Interviewer: A phenylalanine lies on a strand of our target, an LppA family lipoprotein from Nocardia, and a 64-residue minibinder sits over its ring.

The target sequence: MTLREILGVGLIGVLLTLTGTACDLSGKDEMDEHHLARLEERLRSWPSLEDTARRITQAVDDIARAVTARVPDLHFEPSGKPTHGTCSGDFHRNRIGGVEKNVGALFAPGPIPDDVWPEVLADARRIAASYGVTQMELRVDKPGYHDVRFYDNTWNHLFLGHMEATSISGVTGCRVKSSTEPNPPVPPSGR

The starting binder: MKEKKYRLLKVYRLPPDGDKFRALVKIRNIKTGKKKYMALYGEFTPDLEKDLREILDENGIEVN

In silico complex, binder last:
């Protein structure tokens, strides 16, 4: 696994190797500060965590409906609660509250039949692409056992997989929460 | 764990999540008889059966 692949899939790969971070107070901090500021500018330019999580949740729901349309015996229900995690790669150092969100998973007690799987996969791929999640990795493709990941260039992920049960889930890329308190209205200048 | 709330009816395997196994379990509430599904996650170890039993026990699920 190359460093580019680690950064490209959003893994946290190097946190424990930084033992010399306090060795130079002036020069390294300035370079890291400029790099970090640019990363934070990119984070602010992306949709909010709330908007992104809503879209990923919608994609999960749409994929589940498409799966059920082809396999009517599969009845998807949620289990567990959404969770937040630290951002991957250099984004984990952000100081503006960027996080990744696991929007939760849907589960159905039953498999996707092998002869239906190609159609289900095509539906899921089309739906993921309609949300901008256009890249695909087949992690497992065996009789009775399929596992696919959809992803984009900002590290949003959608997962669809089954063995004896089926699961559909999603995780946002690194995103910043919207302000939970609205900015005060700008007073009219009629004073 | 002295008190069990659920009885295990069936285990459905799911693809793992990274290093963690996943399973969907069908369980029945011992007092009410109502059935539901629950997703369980665990660490892969050489003794997956023991890992599953520990997680079931932690969730008040009777295996017998």
């Amino acid at each position: 696994m190359t460093l580019r692949e680690i950064l490209g899939v959003g893994l946290i790969g190097v946190l424990l190797t930084l033992t010399g971070t306090a060795c130079d107070l002036s020069g390294k901090d300035e370079m890291d500060e400029h790099h970090l500021a640019r990363l934070e500018e990119r984070l602010r330019s992306w949709p909010s965590l709330e908007d992104t999580a809503r879209r990923i949740t919608q994609a999960v729901d749409d994929i589940a409906r498409a799966v059920t349309a082809r396999v009517p015996d599969l009845h998807f229900e949620p289990s567990g609660k959404p969770t937040h995690g630290t951002c991957s790669g250099d984004f984990h150092r952000n100081r503006i509250g960027g996080v990744e969100k696991n929007v939760g998973a849907l589960f159905a007690p039953g498999p996707i039949p092998d002869d239906v799987w190609p159609e289900v996969l095509a539906d899921a791929r089309r739906i993921a692409a309609s949300y901008g999640v256009t890249q695909m990795e087949l992690r497992v493709d065996k009789p009775g056992y399929h596992d696919v990941r959809f992803y984009d260039n900002t590290w949003n992920h959608l997962f669809l997989g089954h063995m004896e049960a089926t699961s559909i889930s999603g995780v946002t890329g690194c995103r910043v929460k919207s302000s939970t308190e609205p900015n005060p209205p700008v007073p009219p200048s009629g004073r | 764990m002295k008190e069990k709330k659920y009885r295990l009816l069936k285990v459905y395997r799911l693809p793992p999540d990274g290093d963690k196994f996943r399973a969907l379990v069908k369980i029945r509430n011992i007092k009410t008889g109502k059935k539901k599904y629950m997703a369980l996650y665990g660490e892969f170890t050489p003794d997956l059966e023991k890992d599953l039993r520990e997680i079931l026990d932690e969730n008040g699920i009777e295996v017998n």

What surrounds that ring?

Designer: It is the target's F107, in a patch of strands that includes P109, A165, T166 and S167. Nearby are Y145, G161 and H162, and the loop residues S79, M163 and E164. All the structures and binding effects here come from prediction, and none from a laboratory test.

Interviewer: Call the best design so far the template. The first mutant changes the binder with V11I, P16E, Y37L and M38A. Y37 rests on the target's P109, while V11 grazes E164, P16 grazes Y145 and D147, and M38 grazes S79. Is binding enhanced?

Designer: No, it is predicted to be diminished. Each new residue keeps the same partners, so the contacts don't explain it. Leucine may cover P109 less well than a flat ring does, but any of the changes could be responsible.

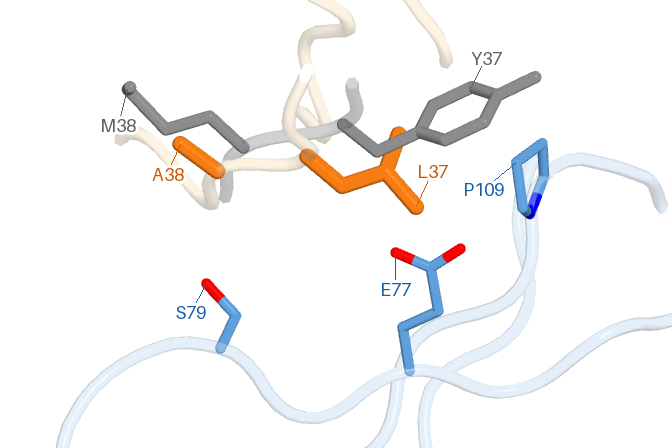
Y37L and M38A near the target's S79 and P109, with old side chains gray, new ones orange and target residues blue. Only one of the repeated predictions is pictured each time, with dashes for its possible hydrogen bonds; a bond that most other predictions lack is treated as absent in the text.

Interviewer: Next are R13S, L14F, L24I and M38F. On the binder's first strand, R13 lies against the target's M163 and E164 and forms backbone hydrogen bonds with E164 and A165. L14, in the following loop, touches F107, A165, T166 and S167. L24, on the second strand, covers F107, P109 and A165, and M38 skims S79. Good idea or bad?

Designer: Bad, by the prediction: binding drops sharply, and the binder finds no convincing placement. Reshaping both leucines may spoil the fit around F107.

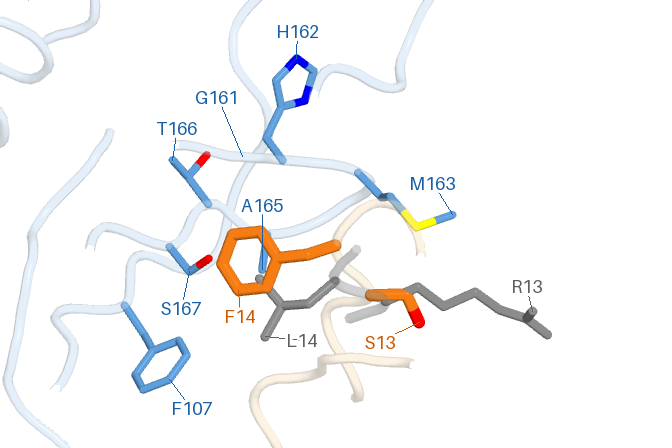
L14F and R13S near the target's F107, M163 and A165, with the mutant laid onto the template's pose.

Interviewer: Do R13K, D17E and F21D cost us anything? R13 pairs with the target's backbone, while D17 and F21 have no lasting contact.

Designer: No predicted cost; binding holds, and the template stays. K13 keeps arginine's contacts, as suits hydrogen bonds made by the main chain. E17 just reaches the target's N102, and D21 makes no regular contact.

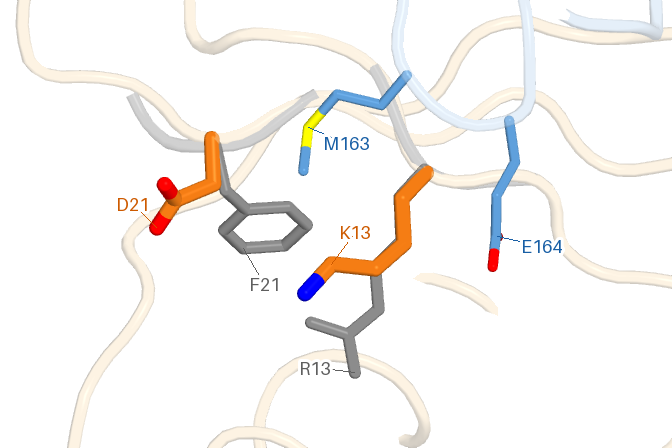
R13K and F21D, with the target's M163 and E164.

Interviewer: Now R13K and D17E come with M38Q and Y41M. On the binder's third strand, M38 brushes the target's S79 and Y41 brushes F107. What is the expected effect?

Designer: They are expected to enhance binding, and all four enter the template. K13 holds its contacts, Q38 still brushes S79, and E17 and M41 stay clear of the target. The previous mutant shared R13K and D17E without gaining, which hints at M38Q or Y41M, unless F21D masked a benefit. The contacts offer no explanation.

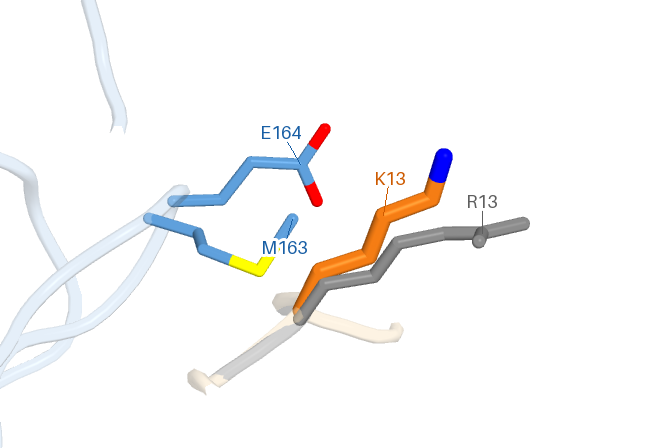
R13K beside the target's M163 and E164.

Interviewer: Take Y12M, L24R, Q38N and A39M. Y12 lies against the target's P109, E164 and A165, and L24 now covers A108 as well as F107, P109 and A165. Q38 grazes S79, while A39 hydrogen-bonds to it through the backbone and touches F107. Is this binder less effective?

Designer: Yes, far less in the prediction, and it shifts position. M12 loses A165. R24 keeps F107 and hydrogen-bonds to S79, but leaves A108, P109 and A165. N38 loses contact, and M39 only skims S79. A charged side chain probably suits the nonpolar patch under position 24 poorly, though the other changes may contribute.

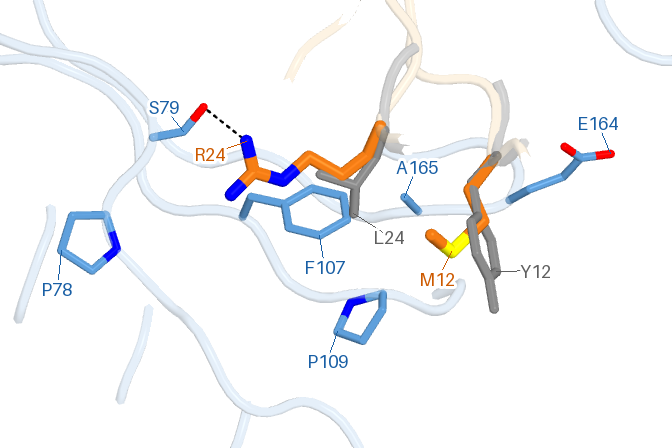
Y12M and L24R near the target's S79, F107, P109 and A165, with the template laid onto the new pose.

Interviewer: Consider K13R, L14I, A39P and D51S. K13 pairs with the target's E164 and A165, L14 spans F107 and A165 through S167, and A39 meets S79 and F107. D51, in the binder's helix, is off the interface. Does this bind less well than the template?

Designer: No, it is predicted to bind about as well, in a shifted pose, and we keep the template. R13 adds a salt bridge to E164. I14 retains F107 and A165 but loses T166 and S167. P39, lacking a backbone NH, gives up the hydrogen bond yet nestles against S79 and F107, and S51 stays away. Either the lost contacts are dispensable or the gains offset them.

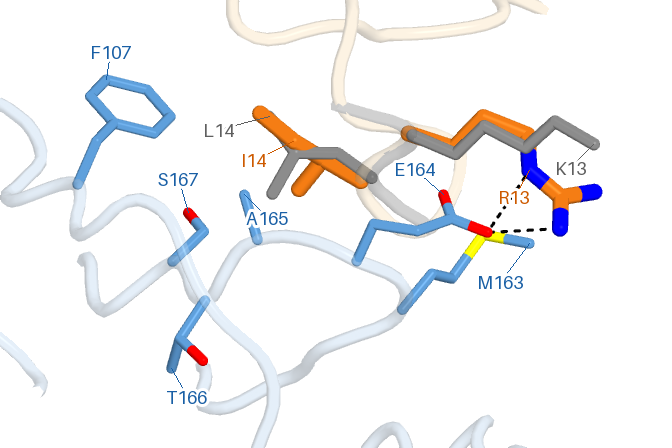
K13R and L14I with the target's F107, E164, A165, T166 and S167.

Interviewer: Then L14N, P16M and Y37F. L14 sits on the target's F107 and A165 through S167, P16 skims Y145 and D147, and Y37 rests on P109. Is binding enhanced?

Designer: No, predicted binding is greatly diminished, and the pose moves. N14 touches F107 and A165 and hydrogen-bonds to S167, M16 and F37 keep the old partners, and the binder's R22 now leans on F107. A polar amide is probably a poor substitute for leucine against that ring, even with a hydrogen bond.

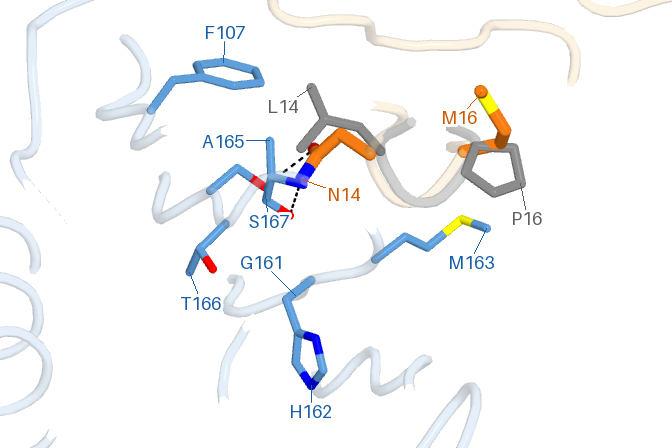
L14N and P16M near the target's F107, A165 and S167.

Interviewer: What about Y12F, K13M, L24A and Y37V? Y12, L24 and Y37 all meet the target's P109, and K13 runs along M163 and E164. Good idea or bad?

Designer: A bad one computationally: binding falls steeply, with no reliable pose. Shrinking both L24 and Y37 plausibly strips much of the cover from P109, but the blame can't be divided.

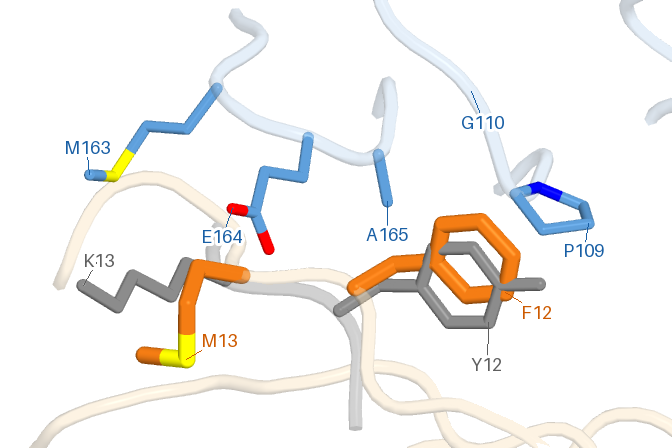
K13M and Y12F near the target's P109, M163, E164 and A165.

Interviewer: Do V11A, K13I, R22M and A39E cost anything? V11 grazes the target's E164, and K13 pairs with E164 and A165. R22, on the second strand, hydrogen-bonds to S167, and A39 to S79.

Designer: Yes, much of the predicted binding is lost, and the binder shifts. A11 and I13 keep the old contacts, but M22 lets go of the target, E39 retains only F107, and L14 slips off T166. Losing the hydrogen bonds to both serines may loosen the interface.

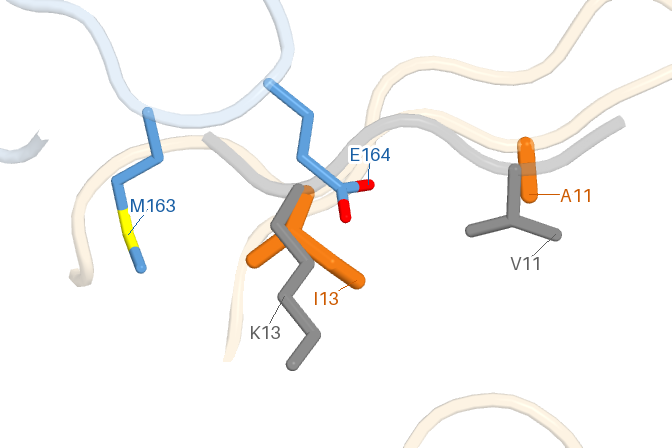
K13I and V11A beside the target's M163 and E164.

Interviewer: What should we expect from K13E, L14M and R22L? K13 lies beside the target's E164, L14 stretches from F107 to S167, and R22 bonds to S167.

Designer: Expect diminished binding, with a shifted pose. E13 keeps the backbone bonds but puts a negative charge near E164. M14 holds only F107 and A165, and L22 trades the S167 bond for a glancing touch on F107. Repulsion and the missing bond are likelier causes than the narrower reach at 14, which the isoleucine mutant tolerated.

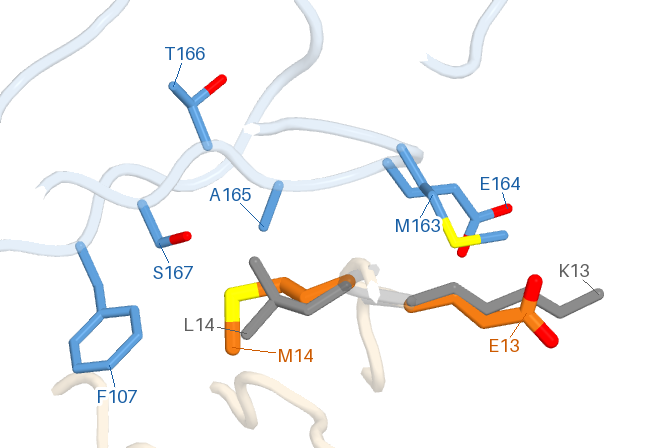
K13E and L14M with the target's F107, E164, A165 and S167.

Interviewer: Here are P15K, P16W and Y37F. In the binder's loop, P15 sits against the target's Y145, G161, H162 and M163, and P16 skims Y145 and D147. Y37 covers P109. Is the binder less effective?

Designer: Yes, it is predicted to be much less effective, and its placement is uncertain. The prolines probably hold the loop in shape, and larger, more flexible residues may not fit there. Y37F also appeared in an earlier weak mutant, so it remains a suspect.

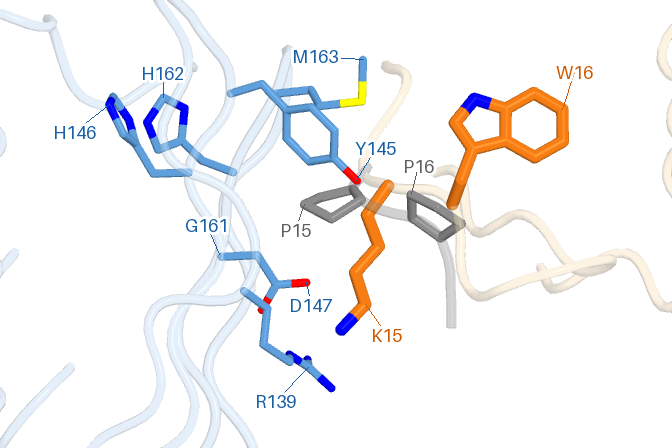
P15K and P16W near the target's Y145, D147, G161, H162 and M163.

Interviewer: Now L14A, R22K and L24F. Both leucines touch the target's F107 and A165, and R22 bonds to S167. Does this bind less well than the template?

Designer: Yes, far less well as modelled. K22 preserves the bond, but A14 merely brushes M163 and A165, F24 touches F107 alone, and A39 loses its bond to S79. A small residue beside a bulky one apparently can't reproduce the fit of the paired leucines.

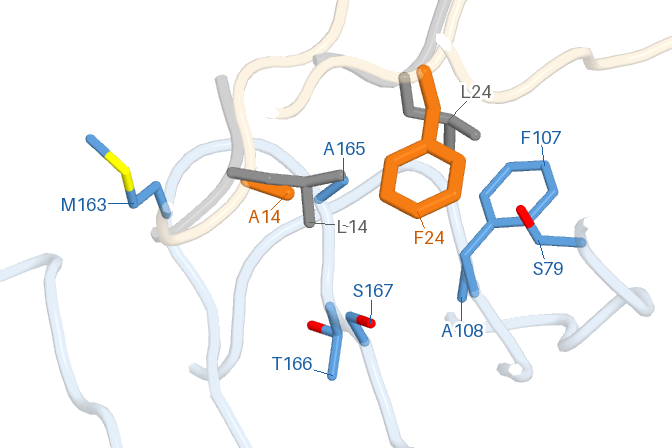
L24F and L14A around the target's S79, F107 and A165.

Interviewer: With K13R, L14F and Q38I, we replace the lysine beside the target's E164, the leucine spanning F107 to S167, and the glutamine grazing S79. Is binding enhanced?

Designer: No, it is strongly diminished in the prediction. R13 forms a salt bridge with E164, F14 keeps all of leucine's partners, and I38 leaves S79. The contacts hardly account for so large a drop. Since arginine at 13 is tolerated elsewhere, suspicion falls on the ring's bulk at 14 or on Q38I.

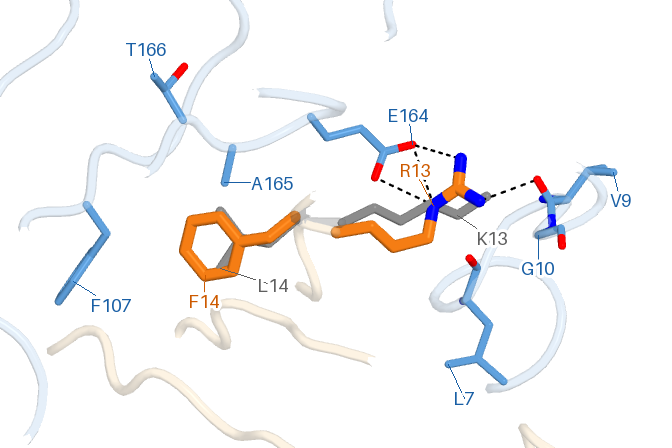
K13R and L14F near the target's F107, E164, A165 and T166, with the template laid onto the new pose.

Interviewer: M1P and F44K are in binder loops, and I55V is in the helix. None of the old residues has a lasting contact with the target. Good idea or bad?

Designer: Good: predicted affinity rises, and this becomes the template. The pose shifts, but the new residues also stay off the target, so their contacts can't explain the gain. The effect may come through the binder's own fold.

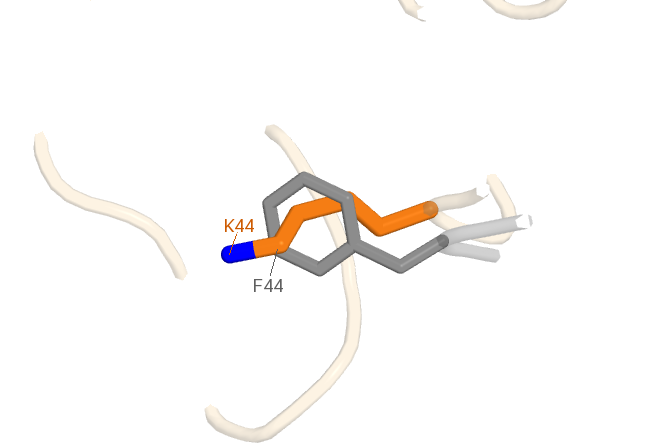
F44K, with no target residue close enough to draw.

Interviewer: Do K13N, L14Y, P15E and L24D cost anything? K13 pairs with the target's backbone, P15 sits by Y145 and H162, and both leucines lie on F107.

Designer: Yes, the predicted loss is large, and no dependable pose emerges. Aspartate at 24 would put a charge on a nonpolar patch, and glutamate at 15 would sit near the target's D147. Either could hurt, as could tyrosine's bulk at 14.

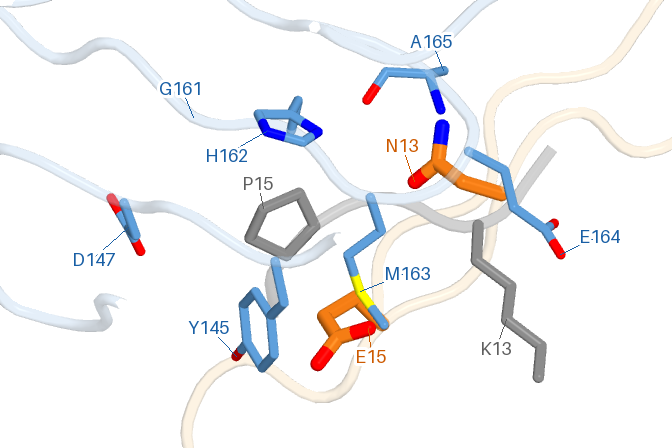
K13N and P15E near the target's Y145, D147, H162 and E164, with the mutant laid onto the template's pose.

Interviewer: Which design comes out best overall?

Designer: The one carrying R13K, D17E, M38Q and Y41M, followed by M1P, F44K and I55V. It is predicted to bind better than the start, with a confidently modelled interface.

Its sequence: PKEKKYRLLKVYKLPPEGDKFRALVKIRNIKTGKKKYQALMGEKTPDLEKDLREVLDENGIEVN

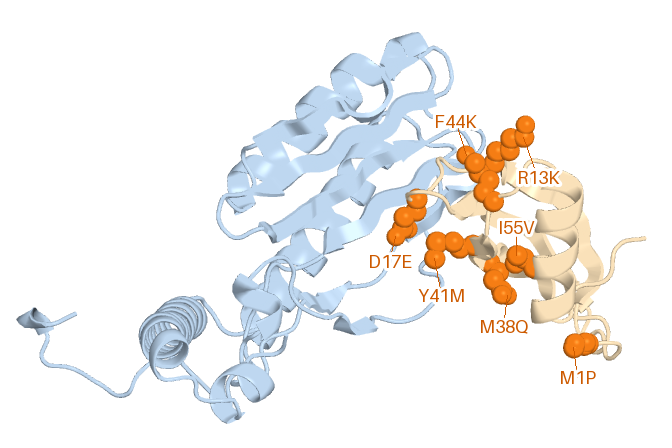
The final complex, with the target pale blue, the binder pale orange and side chains that differ from the start as orange spheres.

Interviewer: So what does this target want from a binder?

Designer: The predictions favor medium-sized aliphatic side chains on its F107 and A165: leucine at binder position 24, and leucine or perhaps isoleucine at 14. They favor keeping Y12 and Y37 around the target's P109, and P15 against Y145 and G161 through M163. Position 13 pairs through its backbone with E164 and A165, and does well as lysine or arginine. R22 supplies a hydrogen bond to S167, and a compact residue at 39, alanine or possibly proline, fits by S79 and F107.

They disfavor aromatic, polar or very small residues at 14 and 24, a negative charge beside E164, and loss of the loop prolines or the S167 bond. Because the changes come in groups, these preferences are inferences. The predicted gains come with the central contacts preserved and changes mostly at the rim or away from the interface.